Side-chain edits in a minibinder against a cupin domain protein

The target was the (S)-ureidoglycine aminohydrolase cupin domain-containing protein.

Target sequence: MNIQDVVDFSQDTTAPERYRPDPAKVLKGDPEQAVYNHYNSPCGQMSAGVWEGEVGQWLVNYTEHEYCEIVQGVSVLRDADGNAKTLRVGDRFVIPAGFKGTWEVLEPCRKIYVVFEQKA

Starting binder sequence: GPNFSVDTLAQAEALLEAGPEGLTDEEIEEALDVFRKRLFELFLKDGLTEEEQETYEAVKQLIREYVAELKAR

Backbone model:
């Protein structure tokens, strides 16, 4: 492999996938999302990219481990018991597989992510 | 007024068959509050019975249809 095989997010022009959460899982707003998935490992266990989300709140059930860095906006992550973590620019964290709760976007949010899913 | 209870699969299936078209906006919003509460209750459980899983799917479909009806008005 050579330097040309290094995936630079700023040089990747792949169009984003745009979507909304299942309407059944939306609690507030109309939160359109965009995902720029820049890299998938050959084994399929790891992916990396950029997520953008509009104002709203929806149910989340994480089945993969996800590293996150917030680079724009403000969000709030809540667990099943209602405990909250406010997420601001510069925050870096991992949401482990098995986490259930809600994600709320208070100000249009952008995060860098790395997702790991163990296949077997 | 109408009964929007979705405690059982049979109740959810009956509401799916009836649909939201004949309801007022206020009745649809009342139904959505009930459906979302039930969905959240099931969503948080560790391990659903087969009937509960079917109820969960039916309530999701109810929410989709009732939201779509309000949006179309």

All structures and binding effects described here were computed, and none was measured.

1. The edit L to Q at position 39 gave a predicted regression from the starting binder, which remained the parent sequence. In the binder's second helix, L39 had only grazed target A24 and L59. With glutamine, the binder could not be placed reliably, perhaps because a polar amide suited these nonpolar neighbors poorly.

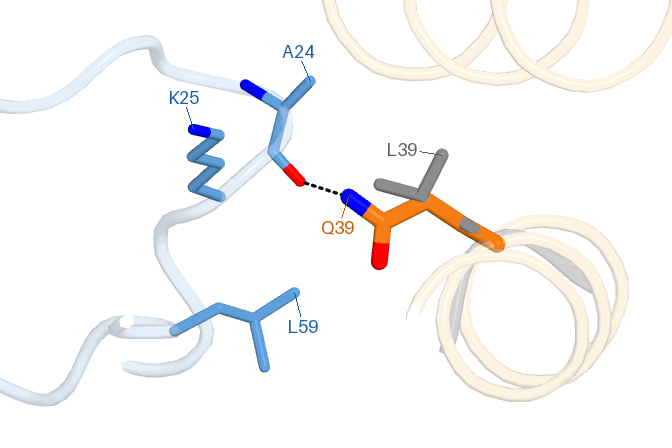
L to Q at position 39, with the old side chain in gray, the new one in orange and target A24, K25 and L59 in blue. Throughout, dashed lines are the polar contacts of just the one model drawn; the text counts only contacts that most of the models share.

2. After the edit L to V at position 39, predicted binding was far better than that of the parent sequence. Valine touched target A24 and L59 as lightly as leucine had, but binder F43 gained packing on target G101, and binder V67 on target P23. The shorter, beta-branched side chain may have let the helices settle more favorably. This design became the parent sequence.

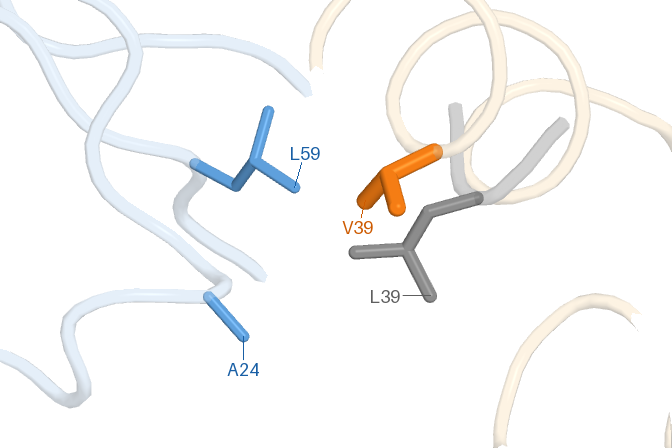
L to V at position 39, beside target A24 and L59.

3. Together, L to I at position 44 and K to I at position 60 were predicted to make the binder stick much less tightly. The isoleucines kept the old contacts, with target A80 and A24 respectively. Elsewhere, binder R64 lost its packing on A24, binder F43 gained packing on target V60, and binder K71 moved away from the like charge of target R20. These mixed changes did not readily explain so large a loss.

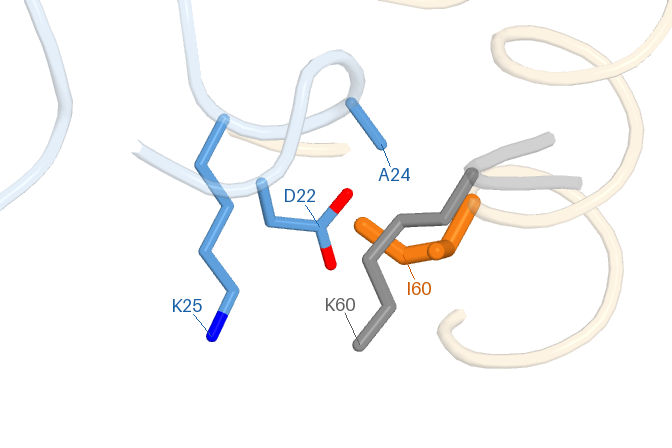
K to I at position 60, near target D22, A24 and K25.

4. With R to Q at position 36 and V to F at position 39, binding was expected to fall far below that of the parent sequence. Binder R36 had hydrogen-bonded to the backbone of target V26 and packed against target L27. No dependable arrangement emerged for this design. Glutamine may have been too short to reach that backbone, or phenylalanine too bulky beside target A24 and L59.

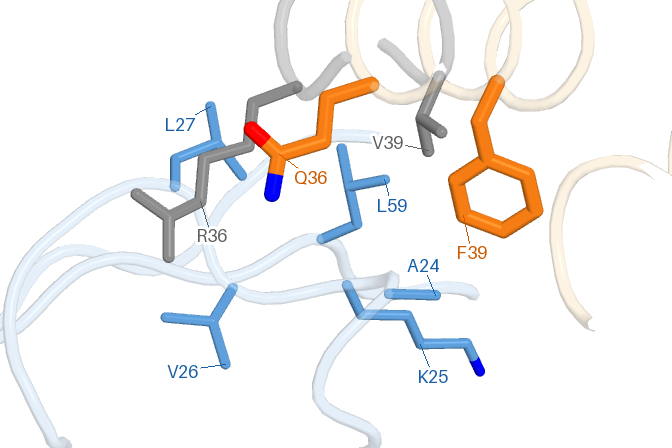
V to F at position 39 and R to Q at position 36, with target A24, K25, V26, L27 and L59.

5. Pairing R to V at position 36 with F to I at position 43 gave a large predicted regression. Binder F43 had rested against target L59, N61, K100 and G101 and made a backbone hydrogen bond to K100. The new complex was uncertain, but isoleucine lacks the ring's broad face, and a valine side chain cannot donate the hydrogen bond that R36 had made. Either loss could have mattered.

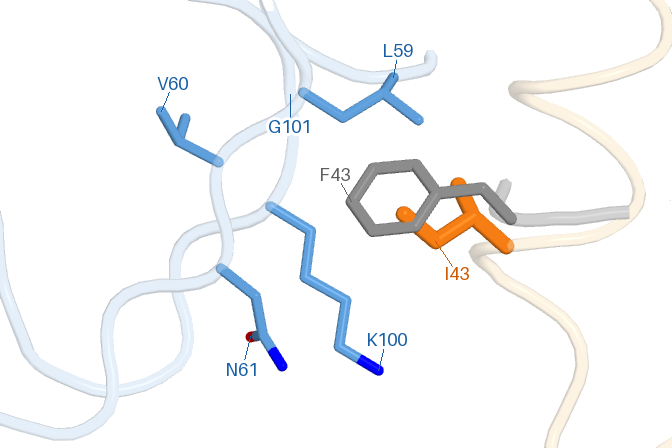
F to I at position 43, among target L59, V60, N61, K100 and G101.

6. After R to L at position 36 and I to D at position 63, modelled binding was far worse than that of the parent sequence. In the binder's third helix, I63 had covered target A24. Aspartate would bring a charge against that methyl group, while leucine would forfeit the hydrogen bond to target V26. Both explanations were tentative, since the binder's placement was unresolved.

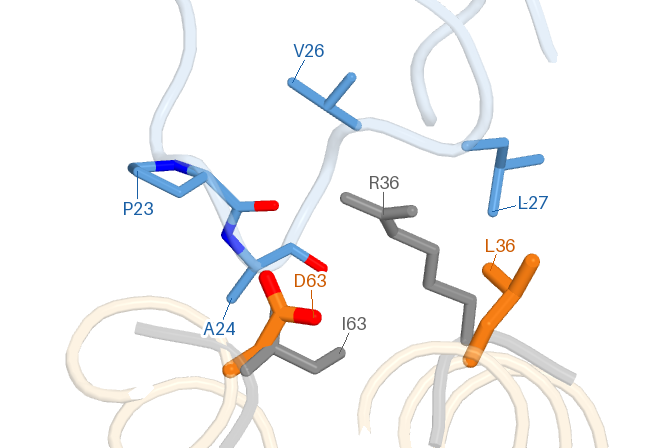
R to L at position 36 and I to D at position 63, overlaid on the parent pose near target P23, A24, V26 and L27.

7. The edits F to V at position 43 and R to N at position 64 were predicted to loosen the binder's hold greatly. Binder R64 had formed a salt bridge with target D22 and leaned on target A24. Short, neutral asparagine could not supply that charge pairing, and valine offered less surface than phenylalanine. No trustworthy structure resulted, and the effects could not be separated.

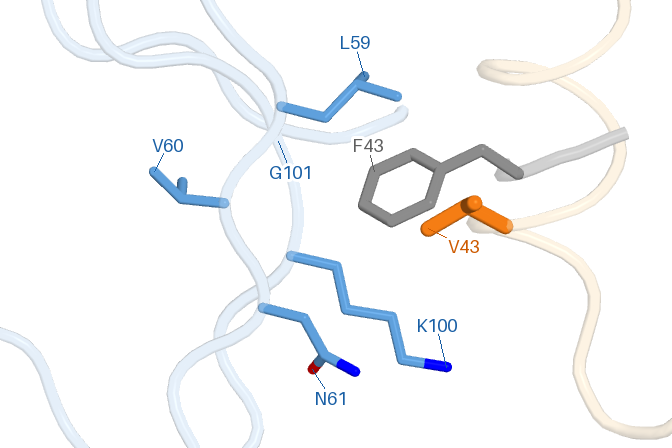
F to V at position 43, with target L59, V60, N61, K100 and G101.

8. With R to Y at position 64, binding was expected to decrease relative to the parent sequence. Tyrosine hydrogen-bonded to target D22 and packed on D22, P23 and A24, but this apparently did not repay the lost salt bridge. Binder F43 also lost contact with target G101, and binder V67 with P23.

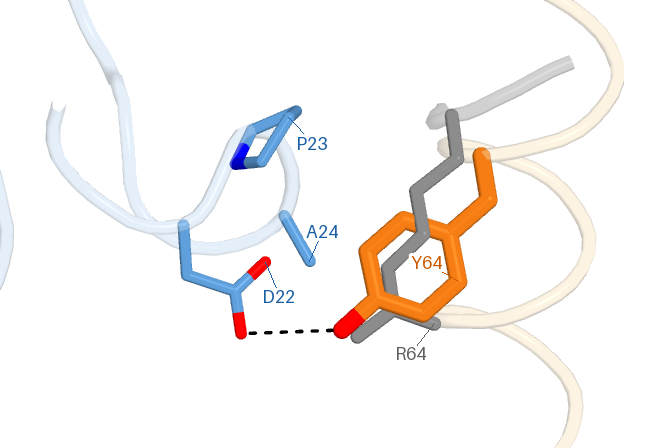
R to Y at position 64, beside target D22, P23 and A24.

9. The design carrying R to D at position 36 and F to D at position 43 was a large computed regression. It had no well-defined position on the target. A carboxylate at 36 would be unable to donate a hydrogen bond to the backbone of target V26, and one at 43 would probably be costly to strip of water beside target L59.

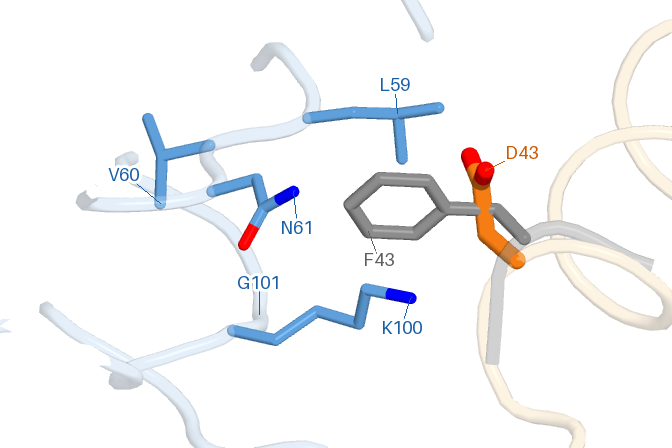
F to D at position 43, overlaid on the parent pose near target L59, V60, N61, K100 and G101.

10. After R to F at position 36 and V to F at position 67, predicted binding was far worse than that of the parent sequence. Binder V67 had sat against target P23, where a large ring may not have fitted, and phenylalanine at 36 lacked arginine's hydrogen-bonding group. The model was too uncertain to show the new contacts.

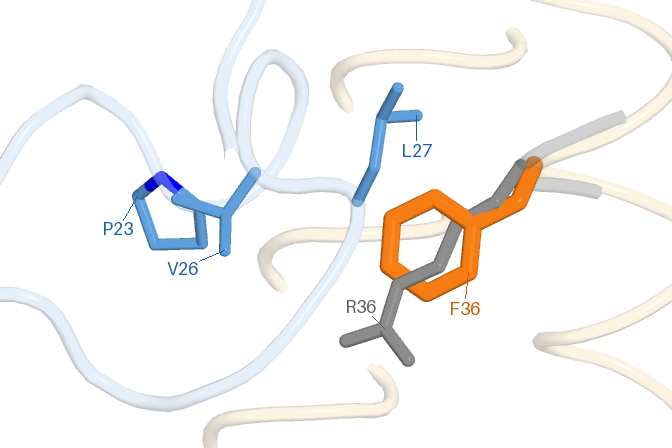
R to F at position 36, overlaid on the parent pose near target P23, V26 and L27.

11. Combining K to I at position 60 with R to K at position 64 was predicted to make the binder stick much less tightly. Both original residues had touched target A24, and the design could not be positioned with confidence. Lysine preserved the charge at 64, so the reach and forked tip of arginine may have mattered for pairing with target D22. However, isoleucine at 60 had also appeared in design 3 and could have contributed.

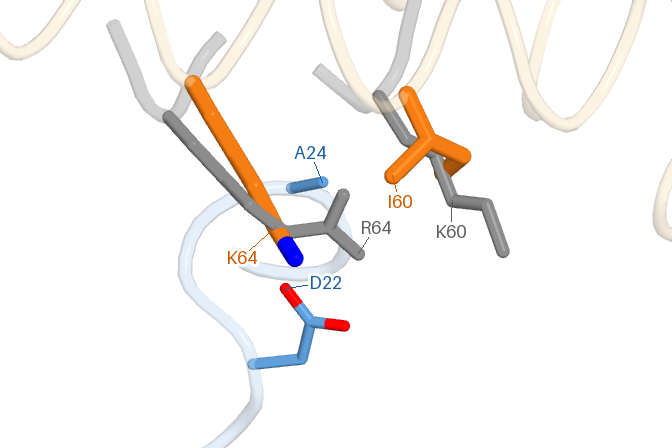
R to K at position 64 and K to I at position 60, with target D22 and A24.

12. With R to G at position 36 and F to W at position 43, binding was expected to drop sharply. No reliable complex was obtained. Glycine removed the side chain that had reached target V26 and L27, and it tends to destabilize helices. Tryptophan stayed aromatic but may have been too large for the site between target L59 and K100.

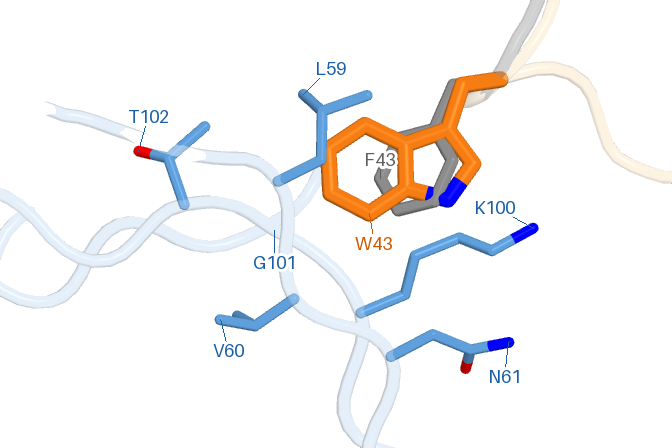
F to W at position 43, overlaid on the parent pose near target L59, V60, N61, K100, G101 and T102.

13. The edits L to V at position 44 and K to E at position 60 gave essentially no predicted change. Valine still met target A80, while glutamate kept the contact with target A24 and added a salt bridge to target K25, to which binder Y56 now hydrogen-bonded. These gains may have been offset: binder F43 traded packing on target K100 and G101 for V60, and binder V67 left target P23. The parent sequence was kept.

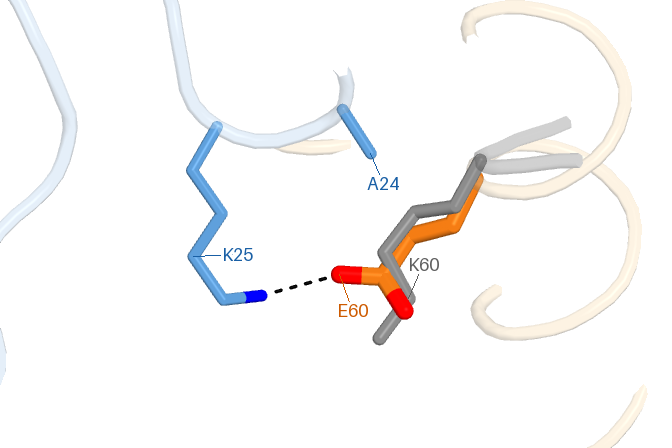
K to E at position 60, beside target A24 and K25.

14. After F to Y at position 40 and K to G at position 60, computed binding was better than that of the parent sequence. Tyrosine lay against target L27, L59 and T102 as phenylalanine had, and glycine only brushed target A24, so the contacts offered no clear explanation. Removing a positive charge near target K25 may have helped, although neither edit was tested alone. Both were carried into the new parent sequence.

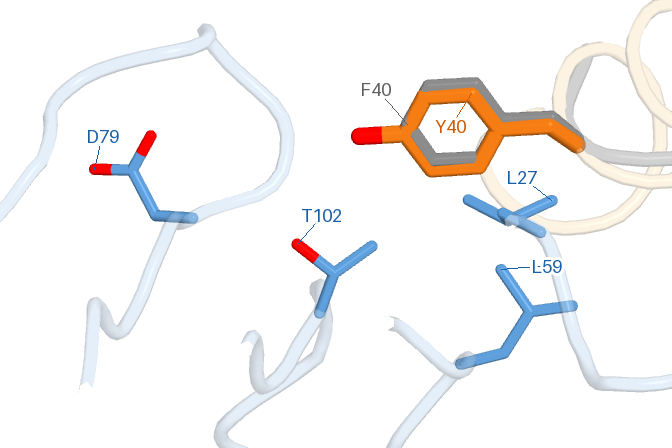
F to Y at position 40, with target L27, L59, D79 and T102.

15. The edit F to E at position 43 was predicted to weaken the binder's grip greatly. Glutamate kept the backbone hydrogen bond to target K100 and the contact with target L59, and formed a salt bridge with target K25. However, the ring's packing on target N61, K100 and G101 disappeared, as did a salt bridge between binder K71 and target D30. This single edit suggested that broad packing at 43 was worth more than a new charge pair.

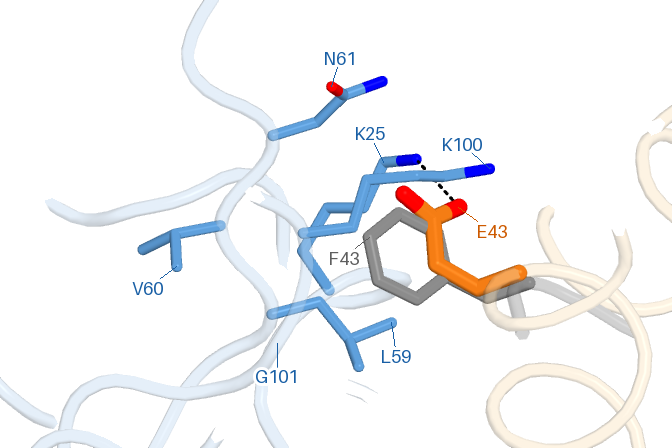
F to E at position 43, among target K25, L59, V60, N61, K100 and G101.

16. With Y to R at position 40, binding was expected to stay about level with the parent sequence, which was retained. Arginine lost contact with target T102 but still lay against target L27 and L59, probably through the hydrocarbon part of its side chain. Binder L44 replaced binder F43 against target G101. An aromatic ring thus seemed dispensable at 40.

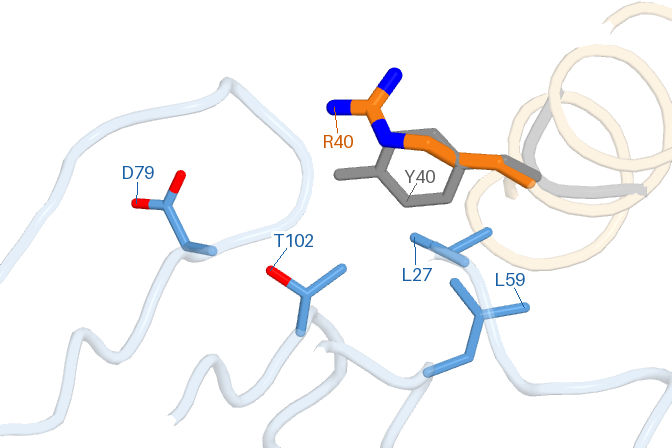
Y to R at position 40, near target L27, L59, D79 and T102.

17. The combination of V to L at position 39 and L to V at position 44 was a predicted regression. Position 39 still skimmed target A24 and L59, and position 44 still met target A80, but binder Y40 lost its packing on target L27. Design 2 made leucine at 39 the likelier cause, though a contribution from valine at 44 could not be excluded.

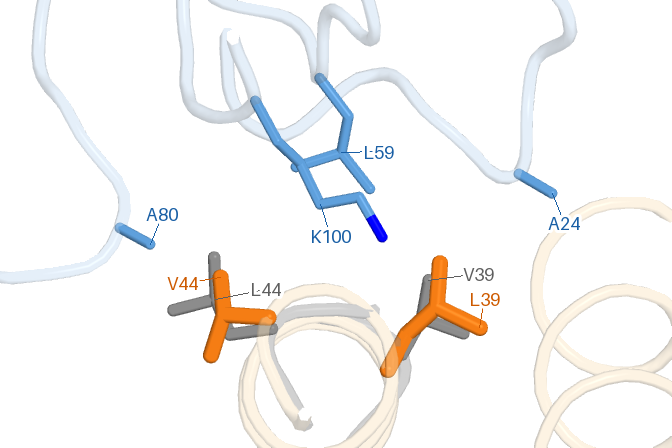
L to V at position 44 and V to L at position 39, with target A24, L59, A80 and K100.

18. After V to I at position 39 and Y to A at position 40, modelled binding was better than that of the parent sequence. Isoleucine packed against target A24, which valine had scarcely reached, whereas alanine kept only glancing contact with target L27 and L59. Binder L44 took over the packing on target K100 and G101 from binder F43. A longer beta-branched residue beside a smaller neighbor may have seated the helix better, and the pair was carried forward.

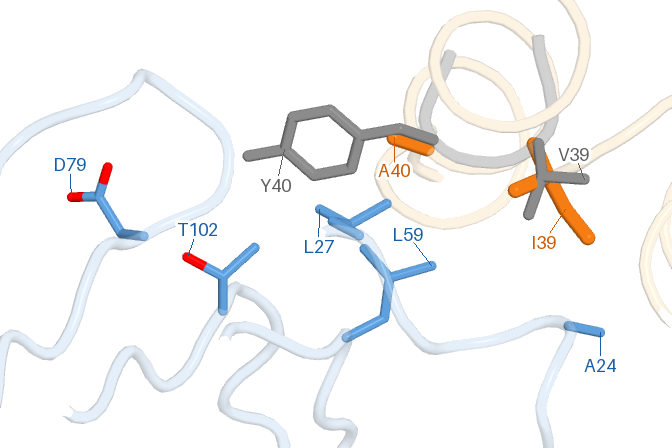
Y to A at position 40 and V to I at position 39, with target A24, L27, L59, D79 and T102.

19. The edit I to K at position 63 was predicted to make the binder stick far less tightly. Lysine kept the contact with target A24, added packing on target P23 and hydrogen-bonded to the backbones of target P23 and V26. Meanwhile, binder R36 lost its own bond to V26. The lysine may have displaced that arginine while paying a penalty for partly burying its charge.

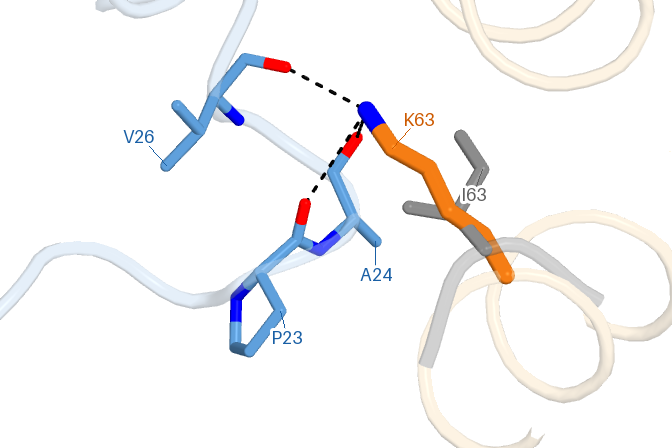
I to K at position 63, beside target P23, A24 and V26.

Design 18 was the best overall. It differed from the start by I39, A40 and G60, and had far better predicted binding and a confidently modelled interface.

Final binder sequence: GPNFSVDTLAQAEALLEAGPEGLTDEEIEEALDVFRKRIAELFLKDGLTEEEQETYEAVGQLIREYVAELKAR

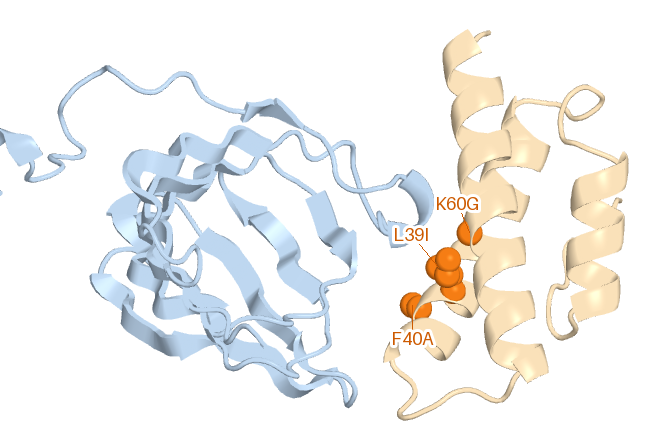
The whole final complex, with the target in pale blue, the binder in pale orange and the side chains that differ from the start as orange spheres.

Against this target, the predictions favored a nonpolar patch supported by arginines. Binder F43 supplied a ring against target L59, V60 and N61 and a backbone hydrogen bond to K100, with binder L44 covering target A80, K100 and G101. Target A24 was best served by a beta-branched aliphatic residue at binder position 39 and by nonpolar isoleucine at 63. Binder R64 paired with target D22, and binder R36 reached the backbone of target V26, although R36 was never edited alone. Positions 40 and 60 were more permissive and accepted very small residues.

The predictions disfavored charge at binder positions 43 and 63, leucine or glutamine at 39, and every design that replaced R36, F43 or R64 or placed isoleucine at 60. Added hydrogen bonds and salt bridges brought no predicted gain when existing packing or polar contacts were lost along the way.